The target was a bacterial (Terrabacteria group) phosphopantetheine adenylyltransferase: MRALFPGSFDPVTQGHQDVLRRAALLFDEVVVCVMSNPNKSGRFPVAERLELLRAAATDLSNVTVDSHTGGLLVDYCRDRGIDVVIRGVRGGADLDYELPMARMNHELAGVETFFIAADPSLAHISSTLVTTMNQQGRVPER

The starting design was a 71-residue minibinder: DDFLYRFFGFDSPEGLLEAFKRLYNKGKIDGEEFDKLKDFLEKAENSENFEELLKDFLPDFFKDFFKRFDQ

The site centred on a hydrophobic patch of target L72, Y97, P100, M104 and L108, bordered by loops around M35 and G70 and by charged K40, D75 and E107. The binder covered it mainly with helices 1, 2 and 4. All the structures and binding changes here were computed, and none was measured.

Binding-wise, the D11E/E18D/A19S variant was predicted to be impaired relative to the start. Binder D11 had rested against target N37, E18 had grazed target L72, and A19 had sat against target L72 and L108. A serine hydroxyl may be unwelcome beside two leucines, but the variant could not be placed reliably, and the three mutations were not separated.

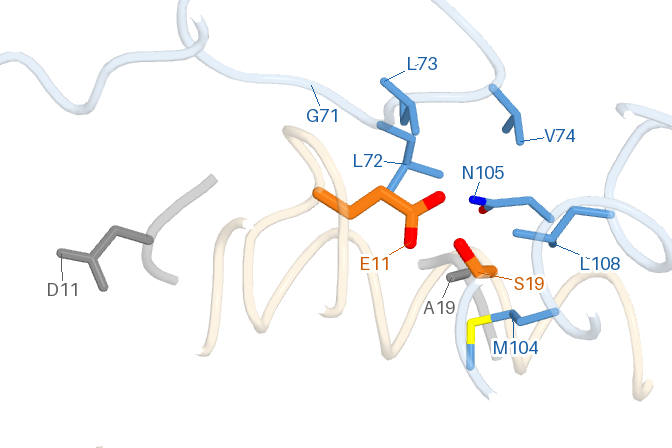
D11E and A19S laid onto the earlier pose near target L72, M104 and L108, with old side chains gray, new ones orange and target residues blue. Dashes in these pictures mark polar contacts in a single prediction; the text follows the consensus of the predictions, so the two can differ.

It seemed from the prediction that Y5Q/F7Y/P59V left affinity higher, making this the best design so far. Binder Y5 had leaned on target M35, whereas Q5 hydrogen-bonded to the backbone of M35 and N37. Binder F7 had touched target Y97 and P100; Y7 lay against L73 and M101, with a hydrogen bond to E98 and a backbone bond to L73. Binder V59 reached target Y97, where the proline had had no steady partner.

The pose also shifted, pairing the backbone of binder G9 with target G71. The new hydrogen bonds plausibly set helix 1 more precisely in the site. All three mutations were carried forward.

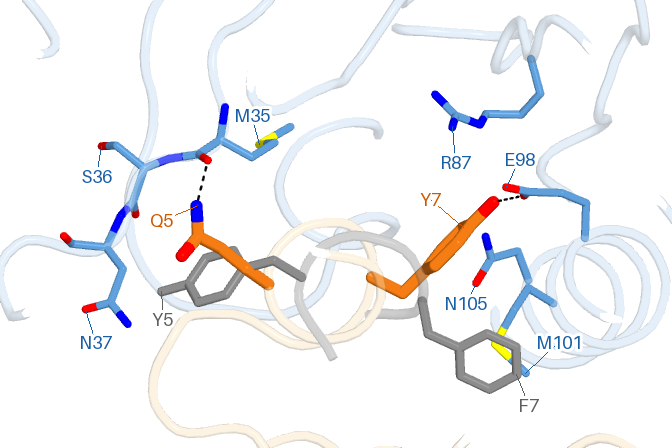
Y5Q and F7Y with target M35, N37, E98 and M101.

As for R22H, it greatly weakened predicted affinity. Binder R22 had formed a salt bridge with target D75, despite the like charge of target R78 nearby. Histidine kept the contact with target L108 but lost the bridge, probably because it is shorter and mostly neutral.

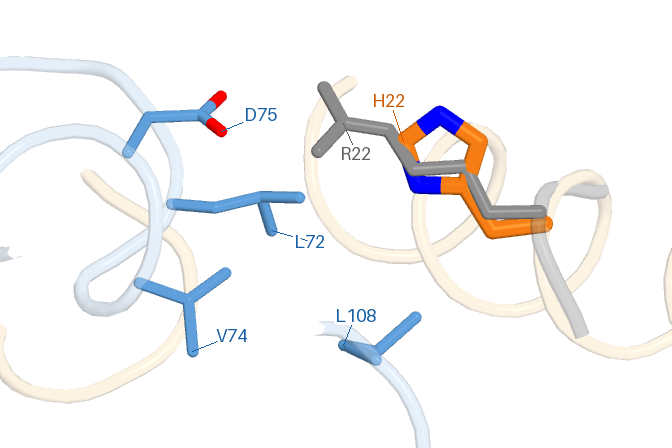
R22H with target L72, D75 and L108.

Modelled affinity after Y7F was reduced. This reversion removed only a hydroxyl. The ring still touched target M101, but the hydrogen bond to target E98 disappeared, as did the backbone bonds to target L73 and G71. That suggests the hydroxyl helped hold this whole stretch of binder in register.

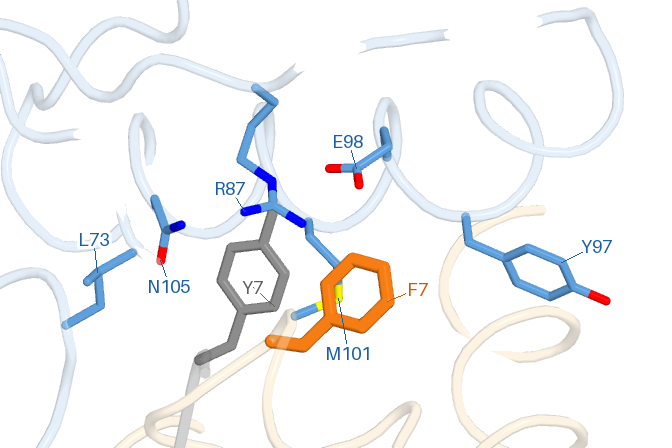
Y7F with target L73, Y97, E98 and M101.

With G9L/K26V/L58K, the binder was expected to bind far less tightly. Binder G9 had bonded to the backbone of target G71, while K26 and L58 had touched target L108 and M101, respectively. No trustworthy pose emerged. Leucine may have crowded the loop, or lysine may have put a charge against the methionine.

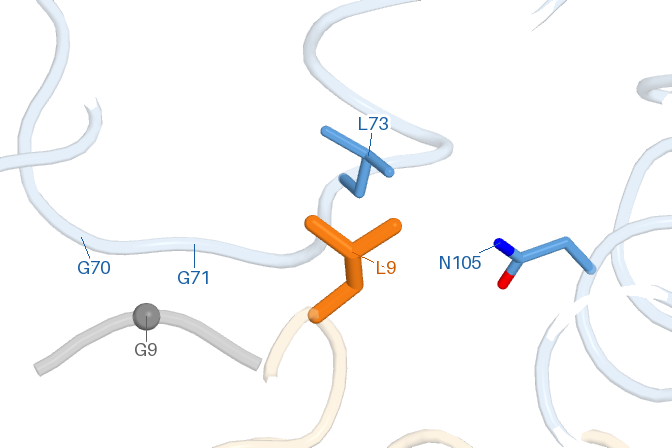
G9L laid onto the earlier pose beside target G70, G71, L73 and N105.

Against the target, F3L/F8E/K28M was predicted to perform worse than the best design so far. Binder F8 had nestled among target L72, M101 and M104; in a shifted pose, E8 paired with target K40 instead. Binder residue 3 left target Y97 and M101 for G15, R90 and A123, and K28M gave up a salt bridge to target E107. The new ion pair apparently could not repay these losses.

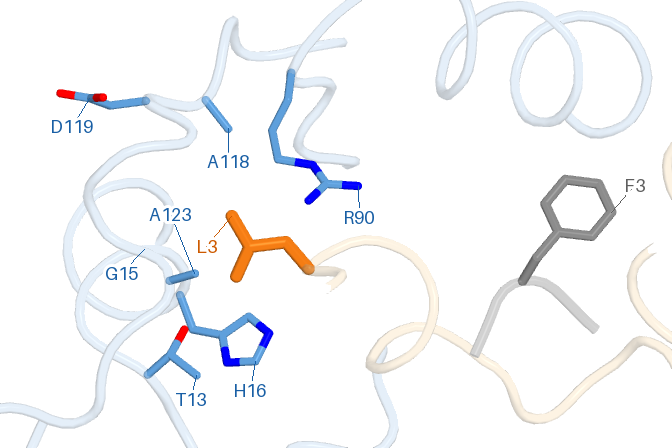
F3L, with the old binder laid onto the new pose, near target G15, R90 and A123.

In binding terms, the R22Y variant was computed to be severely impaired, and its position on the target was uncertain. Tyrosine, like histidine, lacks arginine's long, positively charged arm, which again pointed to the salt bridge with target D75.

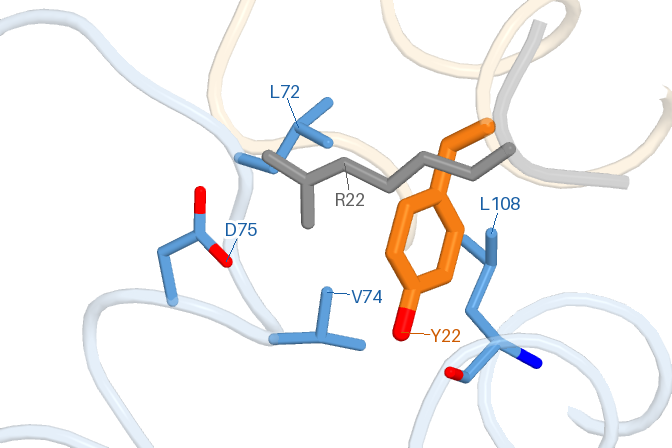
R22Y laid onto the earlier pose near target L72, D75 and L108.

F62R appeared to leave predicted affinity lower. Binder F62 had covered target P100, M101 and M104. Arginine kept P100 and found a salt bridge with target D96, but left both methionines, whose flexible, nonpolar side chains probably suit an aromatic ring better.

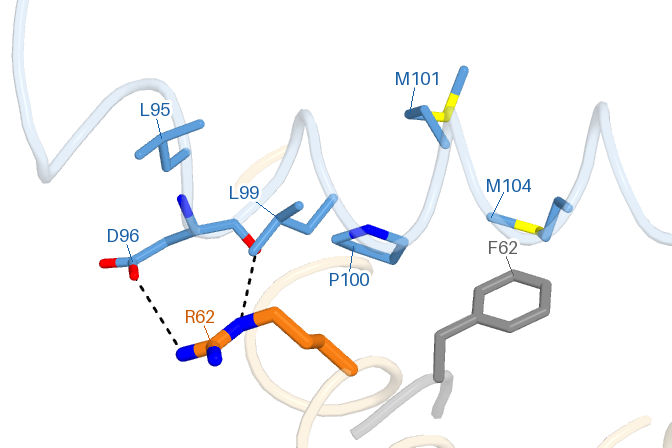
F62R with target D96, P100, M101 and M104.

L23Q/K55I/F62M sharply weakened modelled affinity. Binder L23 had lain against target E107 and L108, K55 against target Y97, and F62 against the target's methionine pair. Losing a leucine and a ring could have thinned the hydrophobic contact, though without a dependable pose that remained a guess.

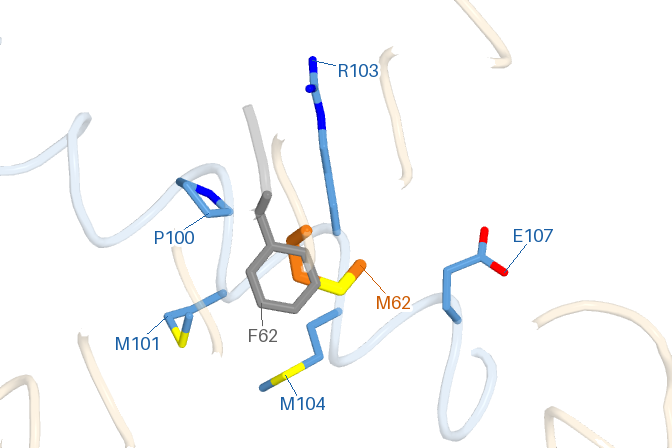
F62M with target P100, M101, R103 and M104.

Predicted affinity after L58V was greatly improved, and the mutation was carried forward. Both leucine and valine touched target M101, so the differences lay elsewhere. Binder K63 gained target P100, binder F66 gained target M104, and binder K26 traded packing against target L108 for a hydrogen bond to the E107 backbone. The smaller side chain may have let helix 4 settle closer.

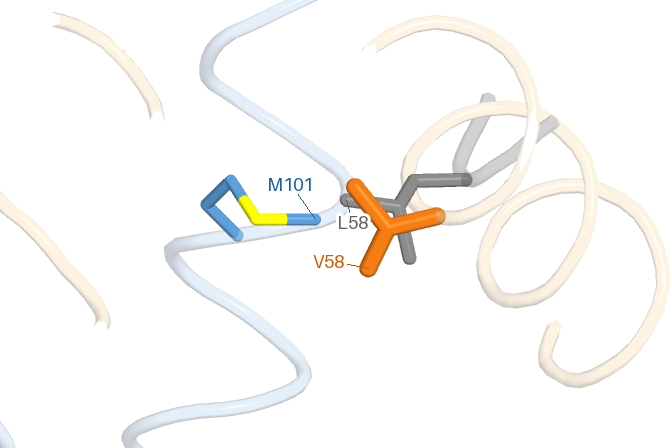
L58V beside target M101.

With R68K, the binder was expected to bind about as tightly as before. Neither side chain made lasting contact with the target, and the charge was conserved. The mutation was not kept.

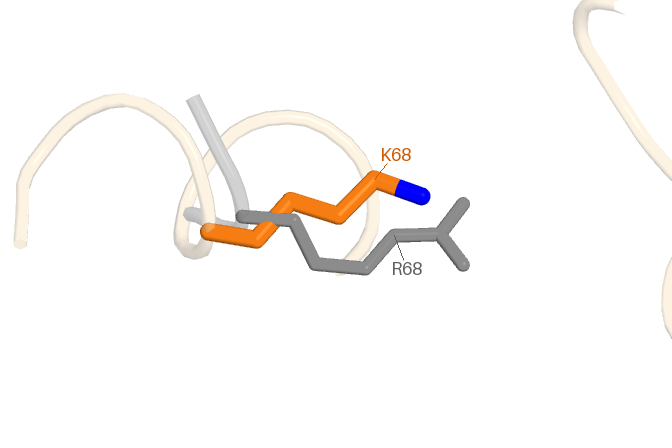
R68K, with no target residue close enough to draw.

The D1S/R6N/K55R variant performed far worse in the model than the best design so far. Binder R6 had lain along target P6 and R87 and formed a salt bridge with E98; the shorter, neutral N6 touched only target G7. Binder residue 1 still had no steady contact, and residue 55 stayed on target Y97. R6N was thus the likeliest cause, although it was not tested alone.

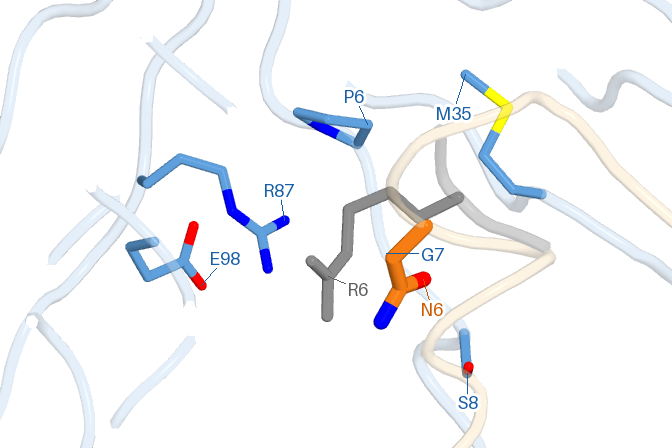
R6N with target P6, G7, R87 and E98.

Binding-wise, A19G was predicted to be badly impaired. The methyl group of binder A19 had fitted against target L72 and L108, whereas glycine only brushed L108. Binder Q5 also lost its hydrogen bonds to target M35 and N37. Glycine probably left a gap and may have loosened helix 2.

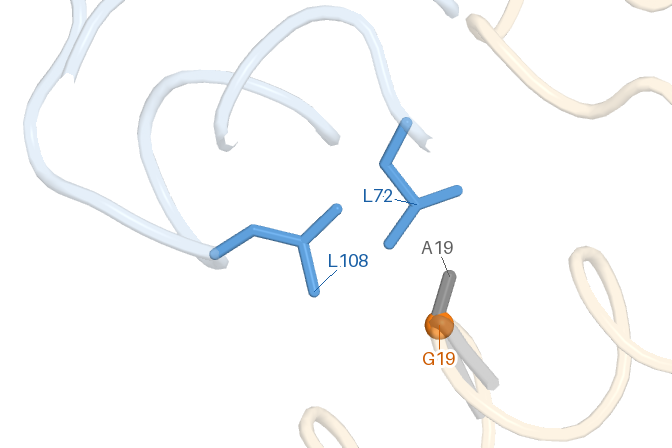
A19G with target L72 and L108.

It seemed that P13A/I29M/K55R left computed affinity higher, and all three mutations were kept. The contacts did not explain the gain: binder positions 13 and 29 had no steady partner before or after, and R55 touched target Y97 as lysine had. Arginine can stack well on tyrosine, and alanine generally suits helices, but neither effect was isolated.

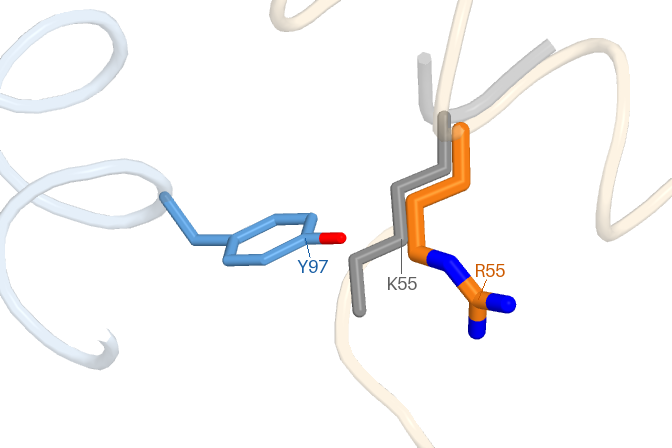
K55R beside target Y97.

Expected affinity after F10Y/F62G/F69K was much reduced. Binder F10 had tucked against target N37, P38, T69 and G70, with a backbone bond to T69; Y10 touched only target L72. Binder F62G gave up target M101 and M104, while position 69 had no steady contact either way. Disturbing two aromatic anchors at once was the probable cost.

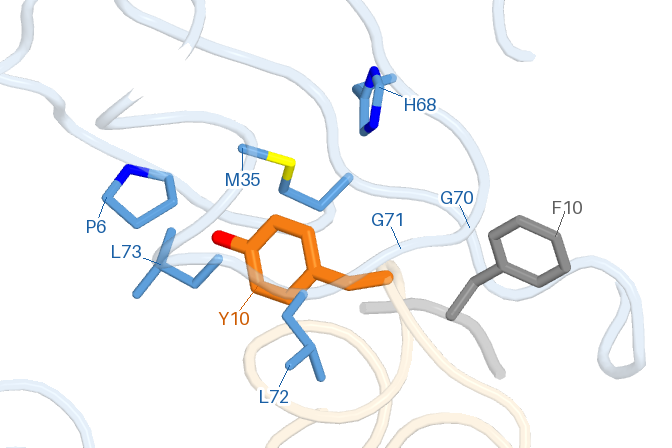
F10Y, with the old binder laid onto the new pose, near target G70, G71 and L72.

With Q5D/R6D/G9N, the binder was expected to bind much less tightly. Binder D5 and D6 formed salt bridges with target K40 and R87, but the earlier bonds to target M35 and E98 were gone. Binder N9 bonded to the backbone of target S36 and G70 instead of G71, and binder F10 lost target T69. The new polar contacts seemingly came at the expense of the loop's backbone pairing.

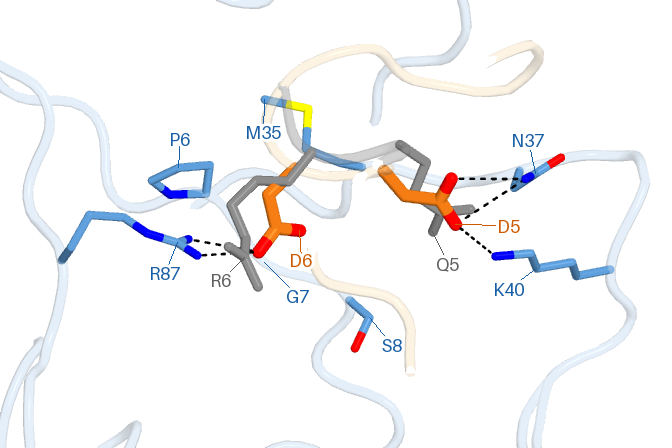
Q5D and R6D with target M35, N37, K40 and R87.

The best design overall carried Y5Q/F7Y/P13A/I29M/K55R/L58V/P59V and was predicted to bind far better than the start, with a confidently modelled interface: DDFLQRYFGFDSAEGLLEAFKRLYNKGKMDGEEFDKLKDFLEKAENSENFEELLRDFVVDFFKDFFKRFDQ

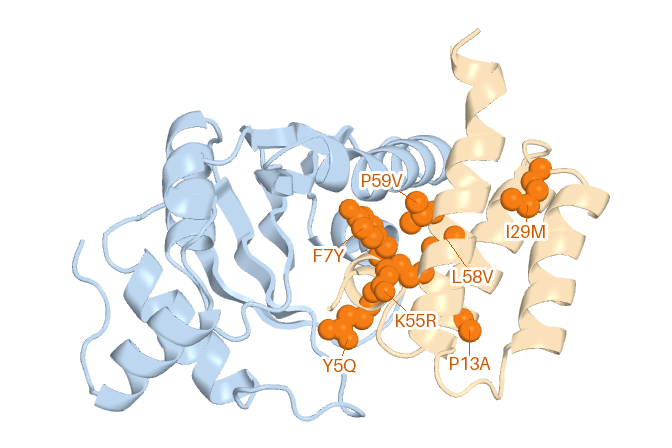
The final complex, with the target pale blue, the binder pale orange and side chains that differ from the start as orange spheres.

For this target, the predictions favored nonpolar cover over L72, M101, M104 and L108, supplied by binder F3, F8, L23 and F62, with a small alanine at 19 and valine rather than leucine at 58. They also favored tyrosine at binder position 7 to reach target E98, with binder Y7, G9 and F10 pairing backbone to backbone with target L73, G71 and T69. At the rim, they favored binder R22 against target D75 and, less directly shown, binder Q5 against target M35 and N37 and binder R6 against target E98.

They disfavored charged replacements for the rings covering the methionines, glycine at binder position 19, and histidine or tyrosine at 22. Variants that gained salt bridges while giving up hydrophobic cover or backbone pairing were consistently predicted to bind worse.